Side-chain replacements in a nanobody designed against a WYL domain-containing protein

The target is a WYL domain-containing protein from a Chloroflexota bacterium, possibly a single domain of it: MPTIRSKADYEYCLLEILRDARGRVSRVQVYRDFERRYYSSVGGEERTGSSHGGTGPPKWQRGLDDAARRLIINRKVYAPDEDSLEIV

The starting binder is a nanobody, numbered sequentially along its chain: QVQLQESGGGLVQAGGSLRLSCAASGYDISGVLVGWYRQAPGKEREFVAAIDKDGDTNYADSVKGRFTISRDNAKNTVYLQMNSLKPEDTAVYYCAALIGPGFGRAYWGQGTQVTVSS

All structures here are computed models, so every effect on binding is a prediction rather than a measurement.

Each trial modifies the baseline, the best design so far, which is initially the starting nanobody. The first makes the replacements N58V/F103Q. In CDR2, N58 hydrogen-bonds to target N74. In CDR3, F103 lies against target R27, D65, A68, I72 and E82 through L85, with a main-chain hydrogen bond to E82. Predicted affinity falls sharply, and the baseline stays. No reliable complex is modelled. Valine cannot form the side-chain hydrogen bond and glutamine lacks a broad ring, so either loss could be responsible.

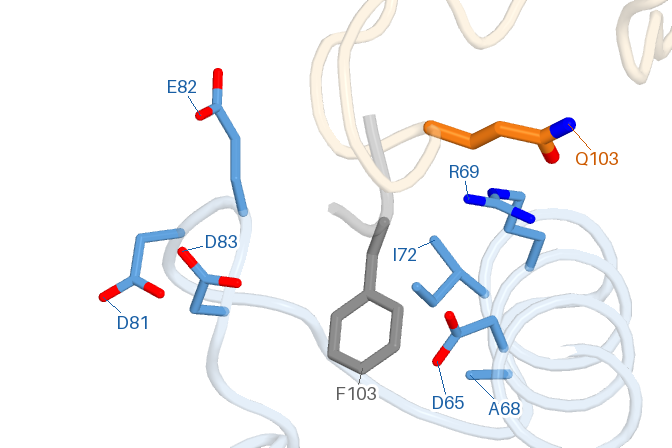
F103Q overlaid on the baseline pose near target I72 and E82, with the old side chain gray, the new one orange and target residues blue. Each close-up shows one of several predicted models, with close polar atoms joined by dashes; only those that persist from model to model count as bonds in the text.

The second trial, L33K/V34G, concerns CDR1, where L33 rests on target R69, R70 and I73, and V34 only grazes I73. The pair is predicted to be highly damaging and is dropped. The binder has no dependable placement. Lysine would bring positive charge toward two target arginines, while glycine may loosen the nanobody's own structure.

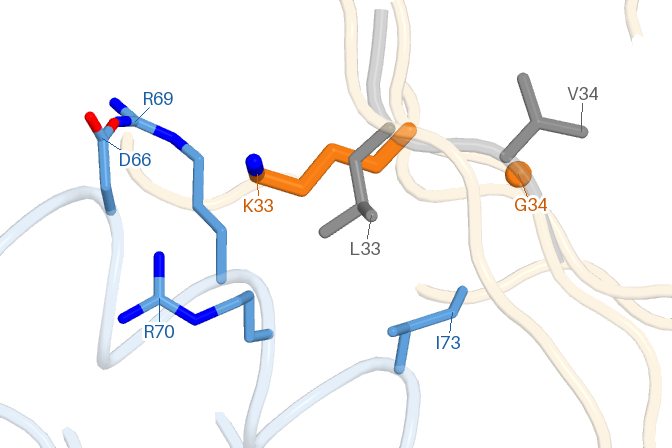
L33K/V34G with target D66, R69, R70 and I73.

In the third trial, D54E/D56G alters two CDR2 aspartates that each form a salt bridge with target K7. The variant is a much poorer predicted binder, with no settled pose, and is discarded. Glycine removes one negative charge and glutamate displaces the other, which plausibly disrupts the acidic cluster around the lysine.

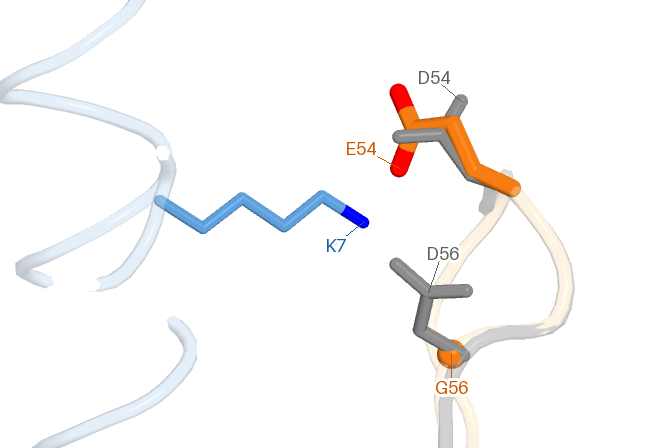
D54E/D56G overlaid on the baseline pose beside target K7.

The fourth trial changes only one of these partners of target K7, through D54N. Predicted binding is greatly reduced, and D54 is retained. The model finds no convincing arrangement. Asparagine is nearly the same size as aspartate but neutral, which suggests that the charge itself matters here.

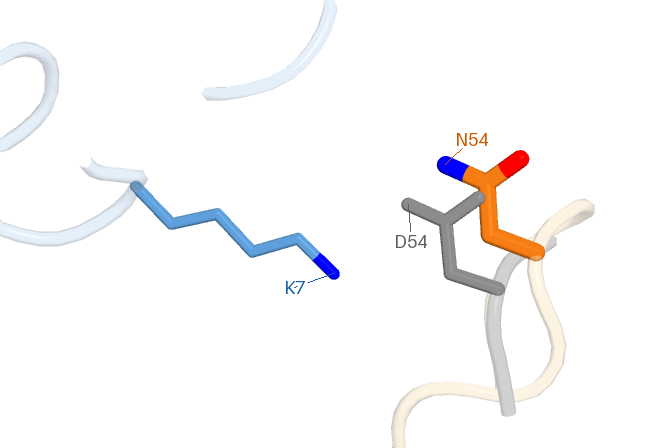
D54N beside target K7.

The fifth trial combines L33T/K53R. L33 covers target R69, R70 and I73, and K53 in CDR2 forms a salt bridge with target D66. Predicted binding is essentially unchanged, so the baseline stands. T33 keeps only I73, and R53 loses the bridge and approaches the like-charged target R62. Meanwhile, binder D52 gains packing and a salt bridge with target R70, and binder R105 pairs with target E82. These gains and losses may roughly cancel.

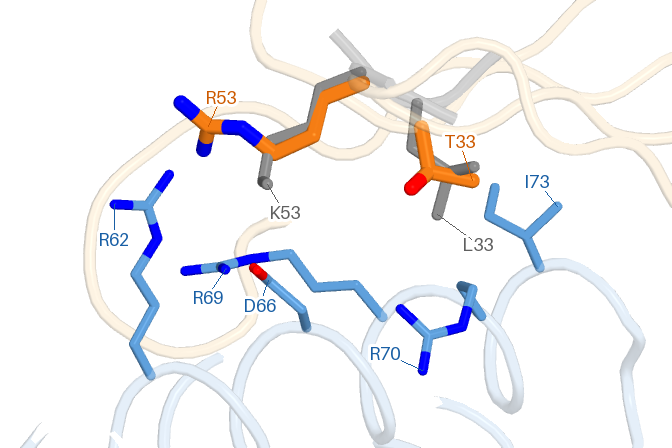
L33T/K53R with target R62, D66, R69, R70 and I73.

The sixth trial, L98D/G102Y, lies in CDR3. L98 sits against target R69, I72 and I73, and the backbone of G102 hydrogen-bonds to R69. The variant is far inferior by the score and is set aside, with no credible pose. Burying a carboxylate against two isoleucines is probably costly, although the bulky tyrosine may also interfere.

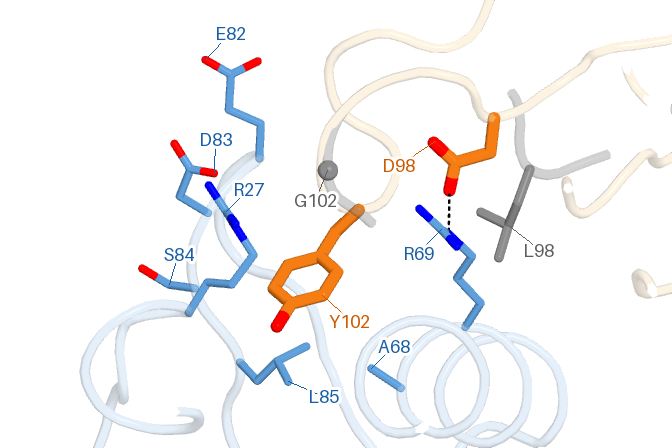
L98D/G102Y with target R27, A68, R69, E82 and L85.

In the seventh trial, F103H/R105T replaces the ring lying among target A68, I72 and L85, along with a CDR3 arginine that scarcely reaches target E82. Predicted affinity falls steeply, and neither replacement is kept. The complex cannot be placed with confidence. Histidine, smaller and more polar than phenylalanine, may fill this site poorly, but the effect of T105 cannot be separated.

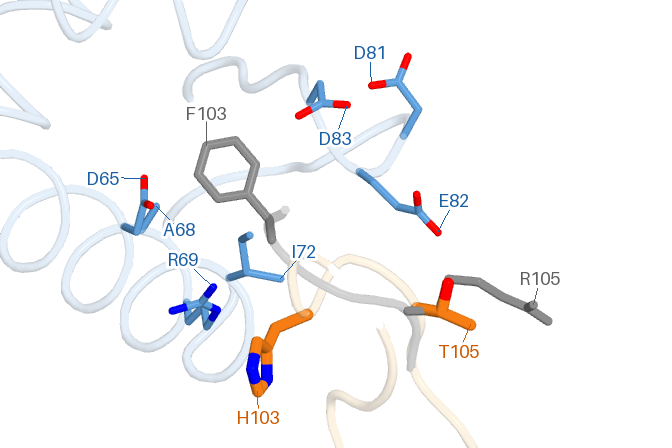
F103H/R105T overlaid on the baseline pose near target A68, I72 and E82.

The eighth trial, L33V/D56W, changes the leucine on target R69, R70 and I73 and an aspartate paired with target K7. Predicted affinity rises, and this design becomes the baseline. V33 keeps R69 and I73, while W56 trades the salt bridge for packing on K7 and R70, whose long aliphatic stems suit an indole ring. Salt bridges again appear from binder D52 to target R70 and from binder R105 to target E82. Since T33 accompanied the same bridges, a shorter residue at 33 may let R70 reach D52. Neither replacement can be credited alone.

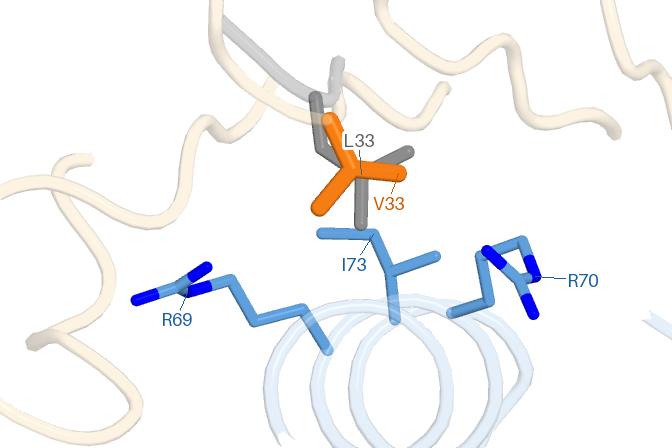
L33V with target R69, R70 and I73.

The ninth trial, F103Y, adds a hydroxyl to the ring that contacts target R27, D65, A68, I72 and E82 through L85. The replacement is predicted to be advantageous and is carried forward. Y103 keeps the same neighbors and the main-chain bond to E82, and binder W56 and N58 now pack against target N74. The hydroxyl may suit the site's charged rim, but no new hydrogen bond appears to explain the gain.

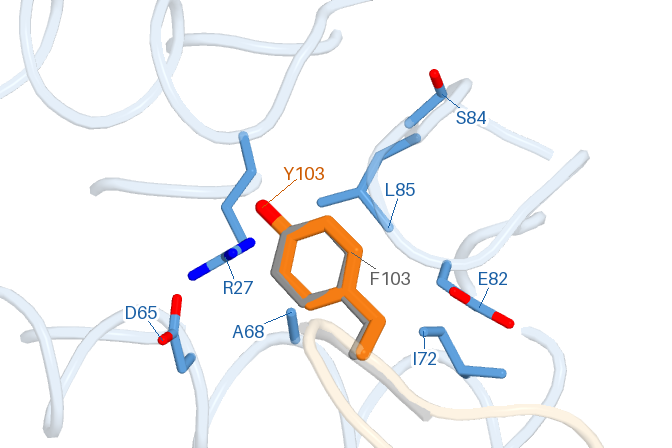
F103Y with target R27, D65, A68, I72, E82 and L85.

The tenth trial is D52V/P101A. In CDR2, D52 now bridges target K7 and R70, whereas P101 in CDR3 only brushes target E82. Predicted binding is strongly reduced, leaving the baseline in place. V52 hardly reaches R70, and A101 remains peripheral. Binder W56 also loses target N74, and binder Y103 loses target D65. The missing salt bridges are the likeliest cause, though removing proline could also relax the loop.

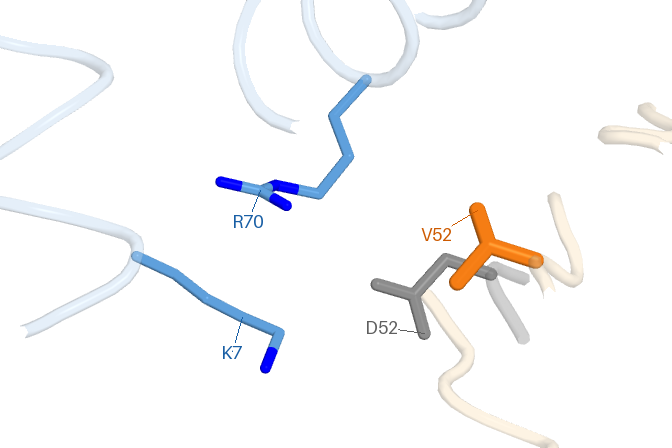
D52V with target K7 and R70.

In the eleventh trial, D54N/G102P alters the aspartate paired with target K7 and the glycine whose backbone bonds to target R69. The variant is much inferior by the score, lacks a trustworthy pose and is not adopted. D54N alone was already predicted to be damaging, so little can be concluded about the proline.

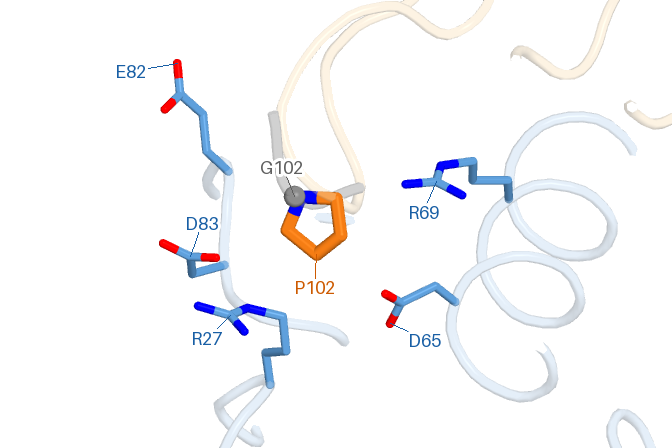
G102P with target R27, D65, R69, E82 and D83.

The twelfth trial, V33I/G35H, changes the valine on target R69 and I73 and a CDR1 glycine in faint contact with I73. Predicted affinity falls a long way, and the pair is rejected. No clear binding mode emerges. Because position 33 has already accommodated leucine, crowding of the target helix by H35 is the more plausible explanation.

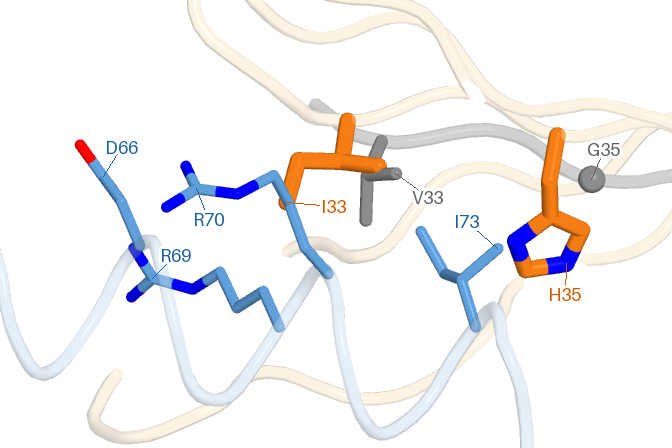
V33I/G35H with target D66, R69, R70 and I73.

The thirteenth trial makes L98I/Y103P. L98 contacts target R69, I72 and I73, while Y103 fills the adjoining site and bonds through its backbone to target E82. The combination is predicted to be severely damaging, and the baseline holds. The pose is unresolved. Proline removes both the aromatic ring and the backbone amide hydrogen, and the earlier branching of isoleucine may add strain.

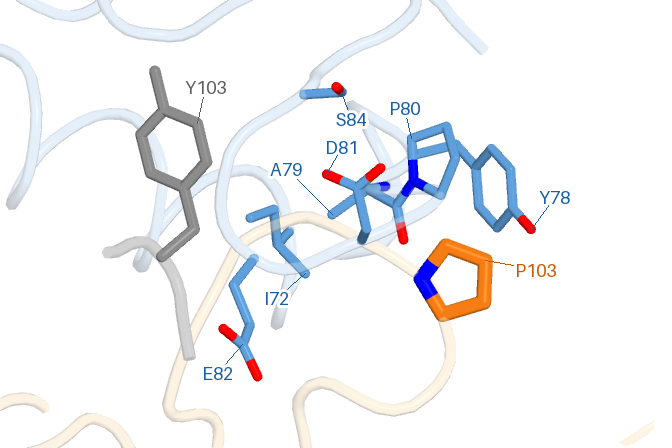
Y103P overlaid on the baseline pose near target I72, E82 and S84.

The fourteenth trial, L98F/Y103I, changes the same two residues, which both touch target I72. This variant is a far poorer predicted binder and is discarded, again without a reliable complex. Both side chains remain hydrophobic, so shape probably matters: phenylalanine may be too large at 98, or isoleucine too compact at 103.

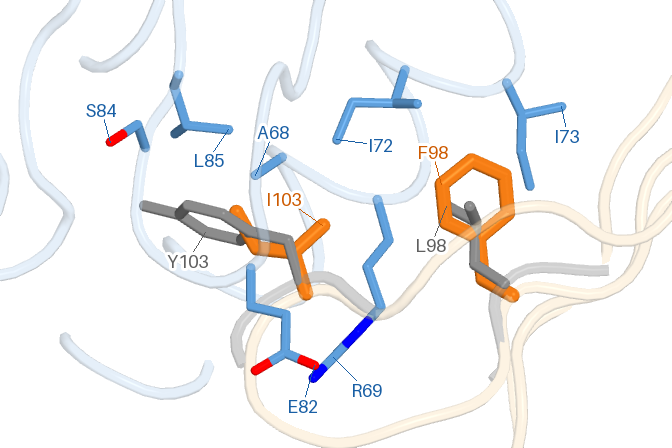
L98F/Y103I with target A68, R69, I72, I73 and L85.

In the fifteenth trial, V32S/G102K changes a CDR1 valine with no persistent target contact and the glycine whose backbone bonds to target R69. Predicted binding is improved, and the variant becomes the baseline. S32 makes no steady contact either. K102 preserves the backbone bond and extends against target R27, E82 and D83, where its charge may suit the acidic pair, although no salt bridge is modelled. Binder W56 loses target N74, and binder K53 no longer sits close to the like-charged target K7. The added packing points to K102, but an indirect effect of S32 remains possible.

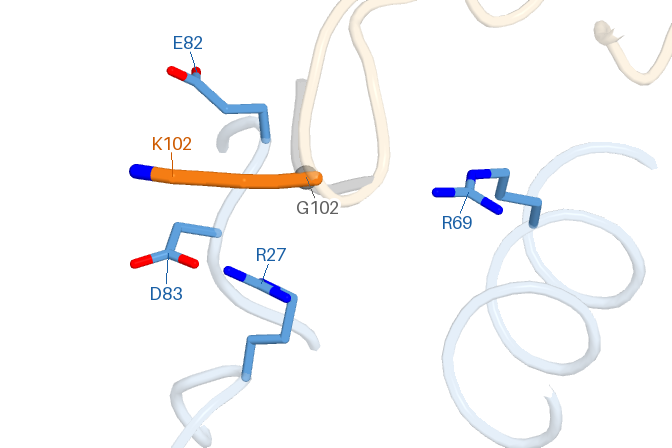
G102K with target R27, R69, E82 and D83.

The sixteenth trial is D54E/R105Q. D54 forms its salt bridge with target K7, and R105 at this stage only skims target E82. Predicted affinity falls markedly, so both original residues stay. The binder shifts, E54 has no lasting target contact, and Q105 remains marginal. Glutamate preserves the charge but may be too long to hold it against K7, although the change at 105 could contribute.

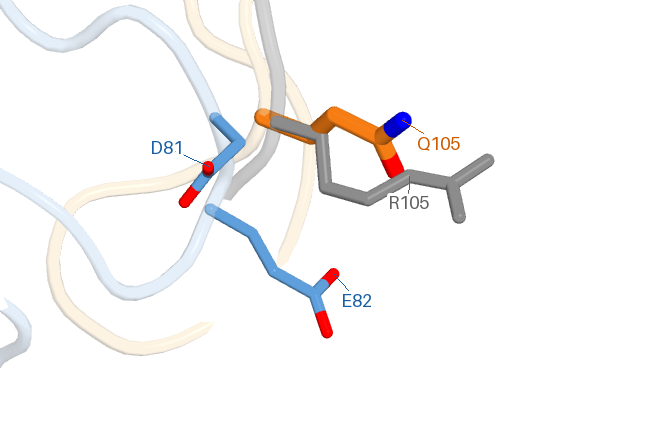
R105Q near target D81 and E82, with the baseline binder overlaid on the variant's pose.

The seventeenth trial, Y103K, replaces the ring seated among target R27, D65, A68, I72 and E82 through L85. Predicted binding is drastically reduced, and Y103 is kept. No well-defined complex is obtained. Despite the nearby acidic residues, a flexible charged chain apparently cannot substitute for a broad aromatic face.

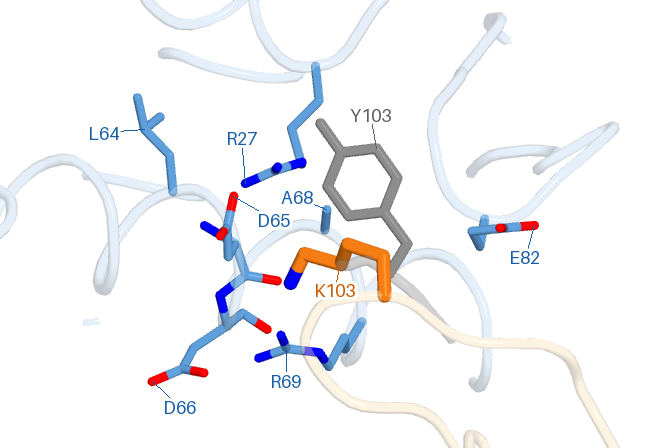
Y103K overlaid on the baseline pose near target R27, D65, A68, R69 and E82.

The best design overall comes from the fifteenth trial and carries V32S/L33V/D56W/G102K/F103Y. It has a confidently modelled interface and is a far better predicted binder than the starting nanobody.

Its sequence is: QVQLQESGGGLVQAGGSLRLSCAASGYDISGSVVGWYRQAPGKEREFVAAIDKDGWTNYADSVKGRFTISRDNAKNTVYLQMNSLKPEDTAVYYCAALIGPKYGRAYWGQGTQVTVSS

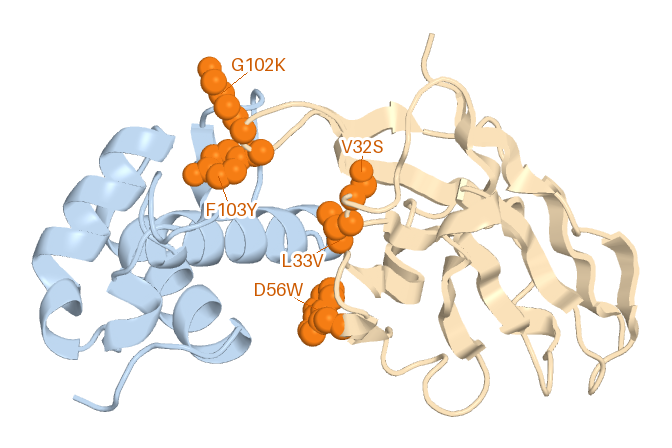
The final complex, with the target pale blue, the binder pale orange and side chains that differ from the start shown as orange spheres.

Against this target, the predictions favor nonpolar cover for the helix bearing R69, I72 and I73, provided by binder V33 and L98. Binder framework residues Y37, R45 and F47, together with N58, hold the adjoining target I73, N74 and R75, though of these only N58 was varied. Binder position 103 is best served by a large aromatic ring, tyrosine ahead of phenylalanine, with its backbone bonded to target E82. Beside it, K102 adds contact with the target's E82–D83 loop. Target K7 and R70 are best met by aspartates at binder positions 52 and 54, with W56 packing alongside, while binder K53 pairs with target D66.

The clearest changes to avoid, each predicted to be damaging on its own, are neutralizing binder D54 and placing lysine at 103. Paired replacements also argue, less directly, against removing the charge at 52, lengthening 54, putting charge at 33 or 98, adding bulk at 35, and using smaller or non-aromatic side chains at 103.